# Mutating a helical minibinder against a gammaproteobacterial nucleotidyltransferase

The starting design was a 73-residue minibinder that laid its first two helices against a nucleotidyltransferase from Gammaproteobacteria. It covered one target helix, the loop that follows it and the adjoining strand.

Target sequence: MNKRLTNNLKRERQVIAQESARIMIGHGIRDYSHAKQKAADRLNMSSNGSLPSNKEIELAISEQLQIFDSKNHEKLLRKMRKTALSIMQIFKAYSPRLVGPVLKGTADKNSAINFHIFTDSPESIAFEITNMNIKFKSYERRLKTCHGNFAMYAGFEFNFNNEIIQITIFPFDGIRQSPNSPINGKPMKRADINVVINLLANV

Starting binder sequence: METRSEREFLRRLYRFLRFLFRKRGLVFRGTESNLNLSDQKFTDDDREKIRRFMSAMAPSPSFFRRVFDSLFR

Backbone model:
């Protein structure tokens, strides 16, 4: 048995399978035979007996859909992190920190972009948001402090670049005392602007 | 006659108005219990900022309307 010839036929079959999958996904074609022939014609690999099975094409479709879902998630996360950077620049005077799913990389399309900011003058935050000429609303958030007791923190929510922004306001001295995550009970991870810049640079 | 949430809103609005005037180099002459003192001038920009703040914070639409109308009569 010639291993070089067998490997070339296997590779050729895989290339046709991948192109068949692209055709079926891209054009909504459900006819495997039509897609195979179209793929072979486009690749100038006509009919030497190396056409993929329908199962091989199904596997290629599944693989391409998984890659597409991953690329869509990366695009979403990158967009949210770019928006986060814009917000952190606007609130730069308040030592903004990115927290939550957008920092962790677990965000989905319904996730808010969550920040902690630090000031003893919450009215200055409201003023900055009014300068953005957008609708916003207030909230209060209950968090477990690093000392184990619960405290209430004021916050503001608004839309910016089609993302939901939530800013929770801490006293100025709260920058050194991260509250515990309501999810895992450990101190919440807080990222400064440089960390967010690095996250965007490493994609 | 004011509820707790209405009193808290008025306190927050008072602090915002003081901040807003301080940015213009002015002193807001109202108090927490009487925000509508005469002779205070609001620019159109001030009015829009106050409207957005009140929309975010007011406990009800009717209380928003009463306070807003009182400020900008």
């Amino acid at each position: 048995m010639n291993k070089r010839l067998t490997n070339n036929l296997k590779r050729e079959r895989q290339v046709i399978a991948q192109e068949s999958a692209r055709i079926m996904i891209g054009h909504g074609i459900r006819d495997y035979s039509h897609a195979k022939q179209k793929a072979a014609d486009r690749l100038n690999m006509s009919s030497n007996g190396s056409l993929p099975s329908n199962k091989e094409i199904e596997l290629a479709i599944s693989e391409q859909l998984q890659i597409f879902d991953s690329k869509n998630h990366e695009k979403l996360l990158r967009k949210m992190r770019k928006t986060a950077l814009s917000i952190m620049q606007i609130f730069k005077a308040y030592s903004p920190r990115l927290v939550g799913p957008v920092l962790k990389g677990t965000a989905d399309k319904n996730s808010a972009i969550n920040f902690h900011i630090f000031t003893d003058s919450p009215e200055s935050i409201a003023f900055e948001i009014t300068n953005m000429n957008i609708k916003f609303k207030s909230y209060e958030r209950r968090l477990k402090t690093c000392h184990g007791n619960f405290a209430m923190y004021a916050g503001f929510e608004f839309n910016f670049n089609n993302e939901i922004i939530q800013i929770t306001i801490f006293p100025f001295d709260g920058i050194r005392q991260s509250p515990n995550s309501p999810i895992n009970g450990k101190p919440m991870k807080r990222a400064d602007i440089n960390v967010v810049i690095n996250l965007l640079a490493n994609v | 006659m004011e509820t707790r949430s209405e009193r808290e809103f008025l306190r927050r609005l008072y602090r915002f108005l003081r901040f807003l005037f301080r940015k213009r180099g002015l002193v807001f002459r109202g108090t927490e219990s009487n925000l509508n003192l005469s002779d205070q001038k609001f620019t159109d920009d001030d009015r829009e900022k106050i409207r957005r703040f009140m929309s975010a914070m007011a406990p009800s639409p009717s209380f928003f309307r009463r306070v807003f109308d009182s400020l900008f009569r």

From binder helix 1, F16, F19, L20 and K23 gathered around target F127, while R12 and R15 formed salt bridges with target E140 and E123, respectively. From helix 2, K49 hydrogen-bonded to target N131, F53 rested on target A126, and R52 reached the target loop at N133 and I134. Binder A56 and M57 met the strand around target S138.

The structures were all computed, and each verdict on binding is a prediction drawn from a modeled interface, with nothing measured. Each trial changed the parent sequence, meaning the best design up to that point.

## Trial 1: L20Q

Predicted affinity with L20Q was severely compromised. Binder L20 had lain against the ring of target F127, and with glutamine there the binder could not be placed reliably. A polar amide is probably a poor substitute for leucine beside an aromatic ring, since it gives up water without gaining a good hydrogen-bond partner. Leucine stayed.

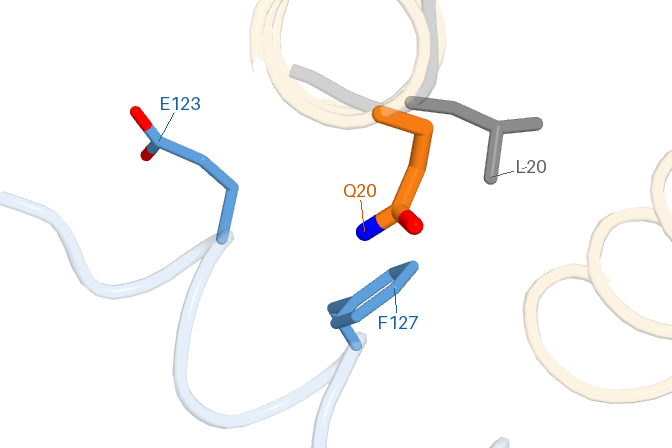
L20Q, overlaid on the parent's pose near target E123 and F127, with the old side chain in gray, the new one in orange and target residues in blue. Each close-up shows one of several predicted models, with close polar atoms joined by dashes; the description keeps to bonds found in a majority of the models.

## Trial 2: G30A

With G30A introduced, binding was predicted to improve. Neither glycine nor alanine at this binder loop position made steady contact with the target. Elsewhere, binder R52 gained a hydrogen bond to target N133, and binder K49 came away from target F127. Alanine may have stiffened the loop, but the contacts do not establish the cause. G30A entered the parent sequence.

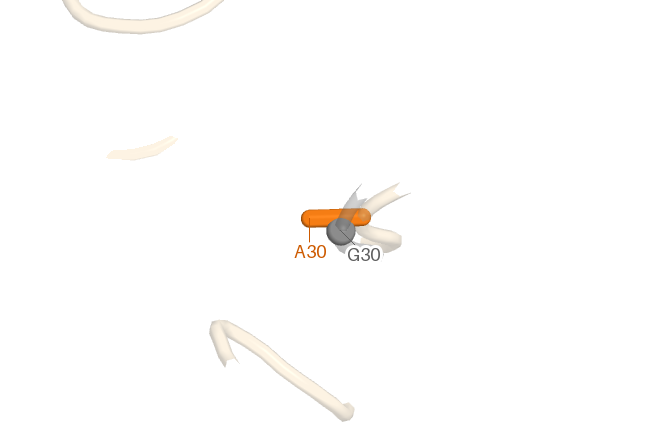
G30A in the binder, with no target residue near enough to draw.

## Trial 3: R24A

As a result of R24A, computed affinity fell sharply. Binder R24, on helix 1, had only grazed target F127, and alanine had no lasting contact. Binder R15 also lost its packing against target E123, and binder A56 its backbone hydrogen bond to target S138. Losses on both helices suggest that the arginine helped seat the binder as a whole. It was retained.

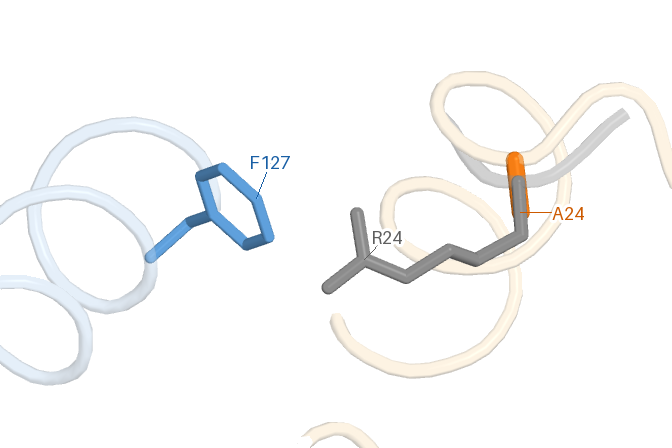
R24A beside target F127.

## Trial 4: D45F

When introduced into the binder, D45F badly impaired predicted binding. D45, on helix 2, had made only glancing contact with target N133, yet the variant had no dependable bound arrangement. So slight a contact does not explain the loss, although a bulky ring may have suited this polar edge poorly or disturbed the binder itself. The mutation was dropped.

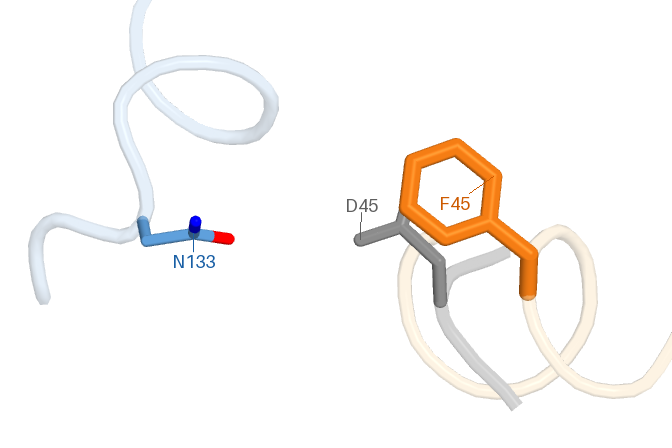
D45F beside target N133.

## Trial 5: F16H

F16H deserves a look because it greatly weakened modeled binding. In the parent sequence, binder F16 lay against target A126, F127 and T130, whereas the histidine variant found no convincing position on the target. Histidine keeps a flat ring but is smaller and more polar, so this patch seemed to need more than aromatic character. F16 stayed.

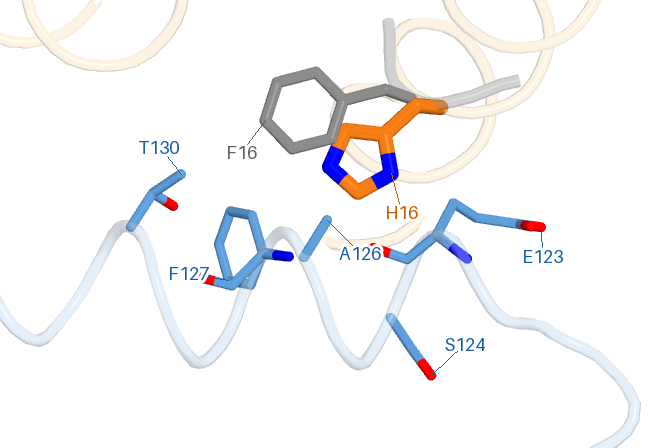
F16H, overlaid on the parent's pose among target E123, S124, A126, F127 and T130.

## Trial 6: K23I

The K23I variant looked like a far worse binder than the parent sequence in the prediction. Binder K23 had leaned on target F127, and with isoleucine the docking became uncertain. Lysine can lay its flexible carbon chain along a ring while keeping its charge in water, which a short, branched side chain presumably could not imitate. Lysine was kept.

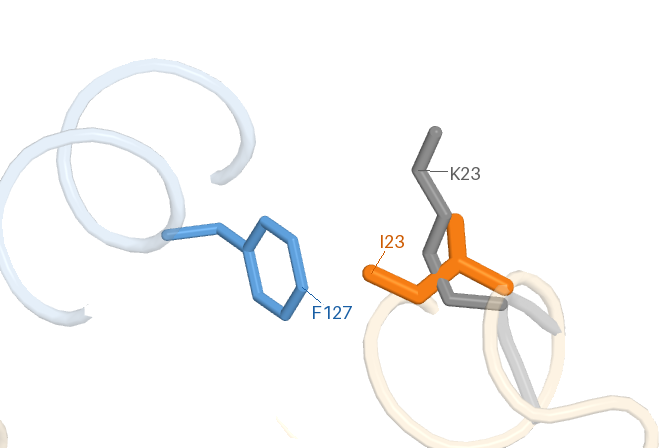
K23I, overlaid on the parent's pose next to target F127.

## Trial 7: R24Q

Predicted affinity with R24Q was heavily compromised. Where binder R24 had brushed target F127, glutamine left the complex without a trustworthy arrangement. Taken with R24A, this suggests that arginine's charge or reach mattered, since a neutral polar side chain could not stand in either. The light target contact alone explains neither result, and R24 remained.

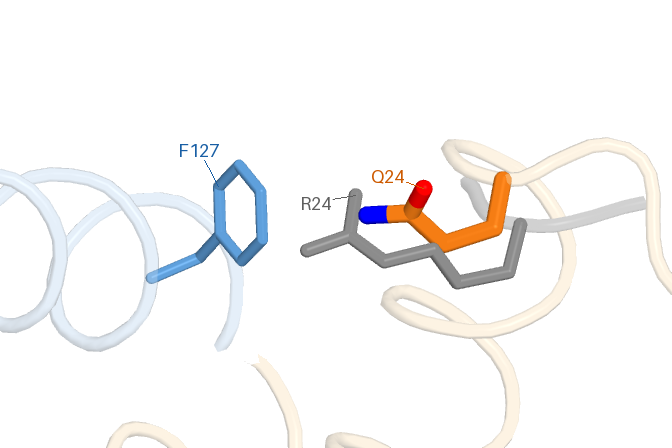
R24Q beside target F127.

## Trial 8: F19I

With F19I in the binder, binding was expected to improve. Isoleucine touched the same target residues as phenylalanine had: E123, S124 and F127. Around it, binder R12 and F16 gained packing against target E123, and binder R15 recovered the salt bridge to E123 seen in the starting design. Binder R12 gave up its salt bridge to target E140, and binder M57 left target S138.

The smaller hydrophobic side chain may have let helix 1 settle more snugly against the target helix. F19I joined G30A in the parent sequence.

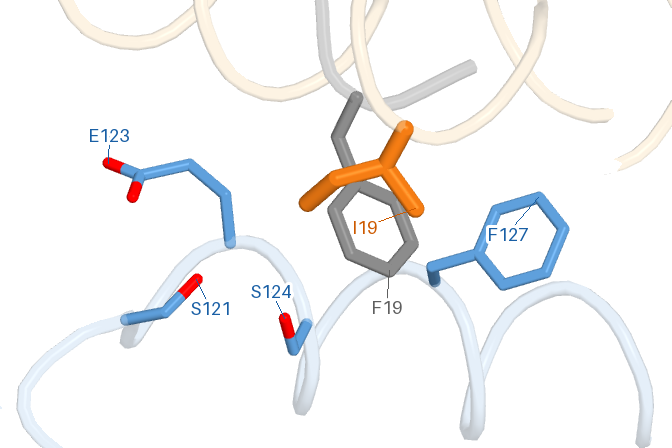
F19I among target S121, E123, S124 and F127.

## Trial 9: R52L

As a result of R52L, predicted affinity increased. Binder R52 had lain against target N133 and I134, hydrogen-bonding to their backbone and making a further bond to N133. Leucine lost these bonds but kept the packing and extended it to target T130 and K135.

Exposed hydrogen bonds compete with water and often yield little net benefit, so a broader nonpolar fit from a less flexible side chain was plausibly worth more. R52L was carried forward with G30A and F19I.

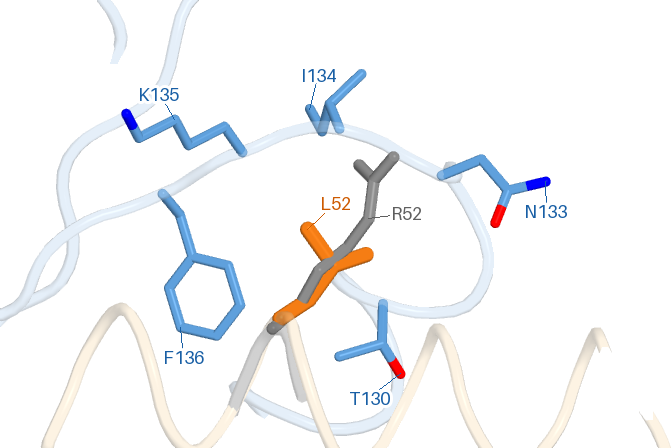
R52L with target T130, N133, I134, K135 and F136.

## Trial 10: F16L

Placed in this binder, F16L strongly impaired computed binding. Binder F16 now spanned target E123, F127 and T130, but leucine reached only F127, and binder F53 also lost contact with target E123. Histidine had offered a ring and leucine offered hydrophobicity, so the position apparently needed the large nonpolar face of phenylalanine, which combines them. F16 was retained.

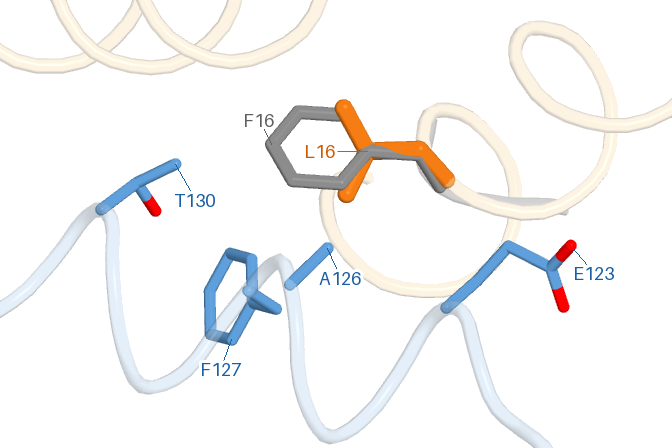
F16L among target E123, A126, F127 and T130.

## Trial 11: K49Y

K49Y is instructive because it cut predicted binding steeply. Binder K49 had rested against target T130 and N131 and hydrogen-bonded to N131, and the tyrosine variant could not be docked with any certainty. A rigid ring probably could not follow lysine's path or put its hydroxyl where the amine had been. Lysine stayed.

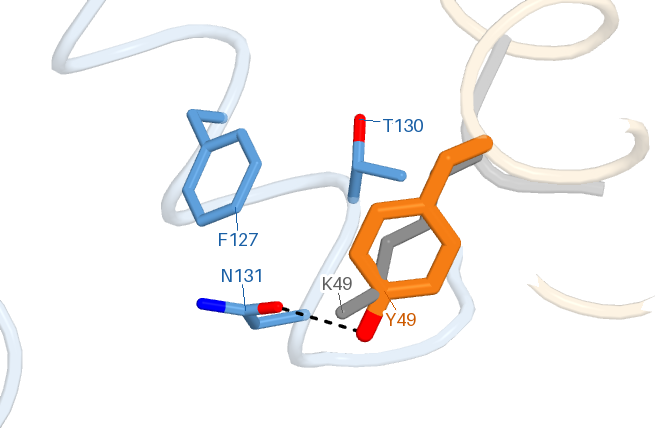
K49Y near target F127, T130 and N131.

## Trial 12: E48K

In the model, the E48K variant looked neither better nor worse than the parent sequence. Glutamate and lysine at this helix 2 position both just skimmed target N133. Tolerance of a full charge reversal suggests that the side chain faced mostly solvent. The mutation was not adopted.

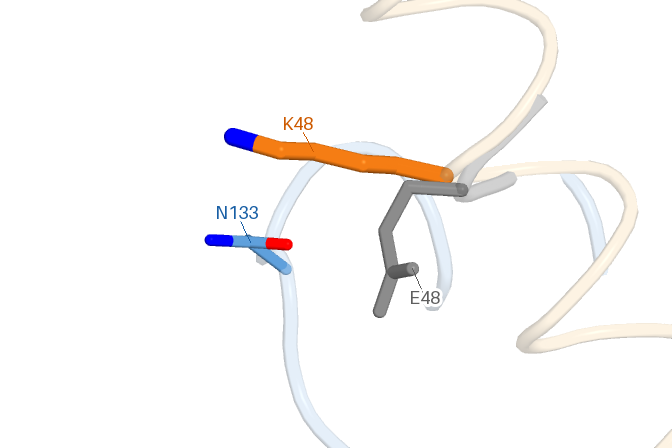
E48K beside target N133.

## Trial 13: E48V

Predicted affinity with E48V was essentially unaltered. Valine kept the same marginal contact with target N133 that glutamate had made. Acidic, basic and nonpolar side chains had now fared alike, so binder position 48 seemed to contribute little to the interface. The parent sequence kept E48.

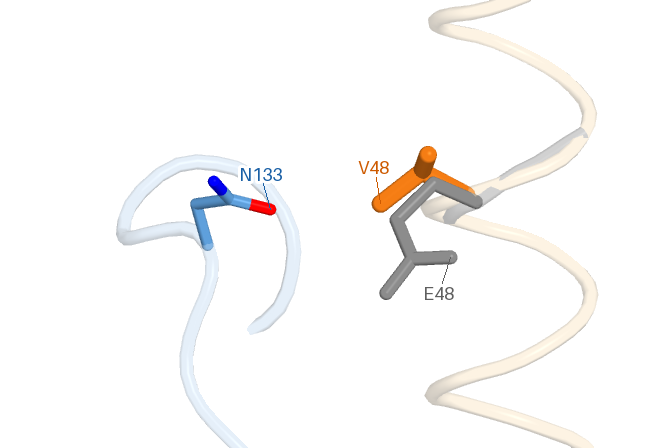
E48V beside target N133.

## Trial 14: F53S

With F53S introduced, binding was predicted to weaken drastically. Binder F53 had pressed against target E123 and A126, and the serine variant had no well-defined place on the target. The small side chain of A126 leaves room for a large partner, so serine probably opened a gap and may also have loosened the binder's own core. F53 stayed.

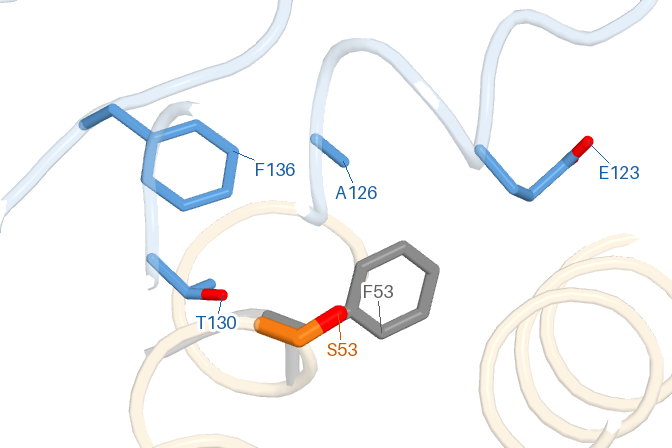
F53S, overlaid on the parent's pose among target E123, A126, T130 and F136.

## Trial 15: R12Y

As a result of R12Y, modeled affinity decreased, though less steeply than with F53S. Binder R12 had lain against target E123, whereas tyrosine shifted to target P122, and binder F16 and F53 both lost their contact with E123. Removing a positive charge beside this glutamate may have unsettled the surrounding cluster. Arginine was kept.

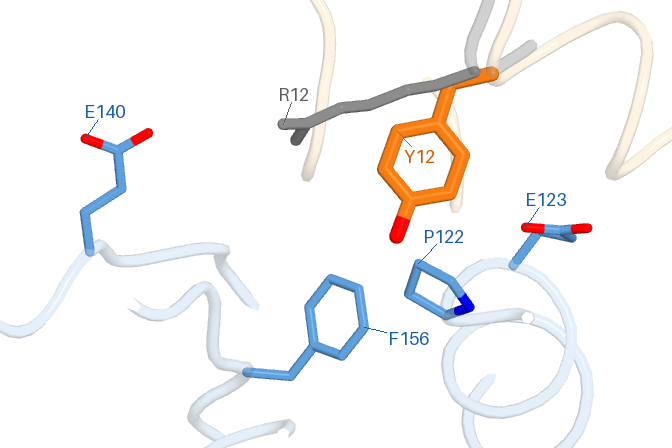
R12Y with target P122, E123, E140 and F156.

## Trial 16: M57L

When introduced into the binder, M57L had no appreciable effect on predicted binding. By now binder M57 rested on target F156, while leucine made only faint contact with target F136, S138 and F156. Neighboring binder A56 gained a backbone-to-backbone hydrogen bond with target S138, which may have offset the looser packing. Methionine remained.

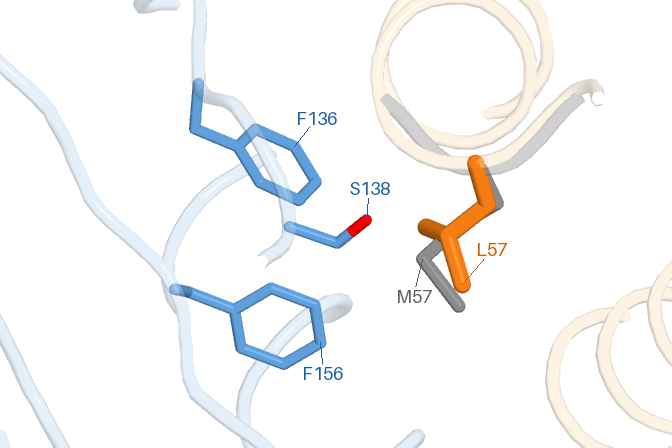
M57L near target F136, S138 and F156.

## Trial 17: F64Y

F64Y is worth noting because it left computed binding about where it was. Neither ring, on binder helix 3, made persistent contact with the target, and the added hydroxyl was apparently accommodated without disturbing the binding face. The parent sequence was unchanged.

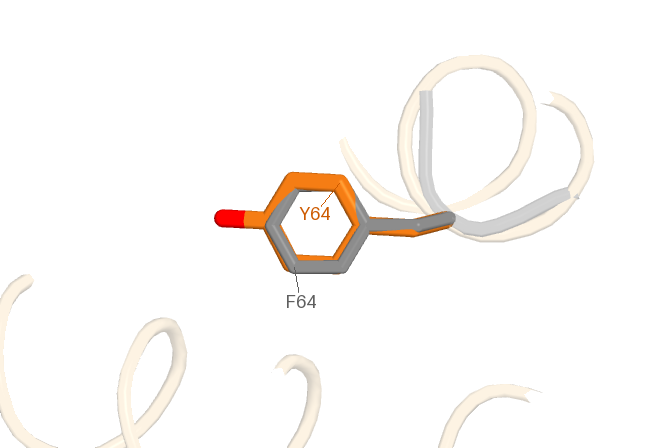
F64Y in the binder, with no target residue within drawing range.

## The final design: G30A+F19I+R52L

The best design carried G30A+F19I+R52L and was predicted to bind far better than the starting design, with a confidently modeled interface.

Final binder sequence: METRSEREFLRRLYRFLRILFRKRGLVFRATESNLNLSDQKFTDDDREKIRLFMSAMAPSPSFFRRVFDSLFR

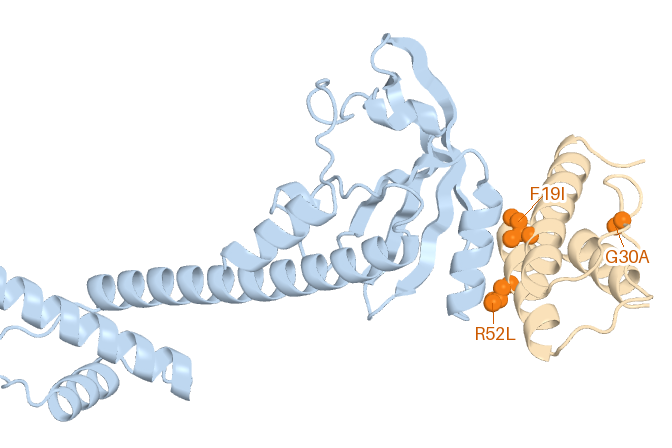
The whole final complex, with the target in pale blue, the binder in pale orange and the side chains of G30A+F19I+R52L as orange spheres.

## What this target wants from a binder

The predictions favored close, largely nonpolar packing along the target helix from E123 to T130, centered on F127. On the binder, that meant phenylalanine at 16 and 53, leucine at 20, the long chain of lysine at 23, and isoleucine over phenylalanine at 19. Against the target loop, leucine at binder position 52 was preferred to a hydrogen-bonding arginine, while binder A56 held the strand at target S138.

Around this core, the models favored binder R12 and R15 near target E123, and binder K49 as a hydrogen-bond partner for target N131. They also favored binder R24, D45 and A30, despite little or no target contact. Binder positions 48, 57 and 64 tolerated the mutations tried without benefiting.

By these predictions, the changes to avoid are smaller or more polar side chains at binder positions 16 and 53, a polar one at 20, aromatic rings at 12, 45 and 49, and loss of the long basic side chains at 23 and 24.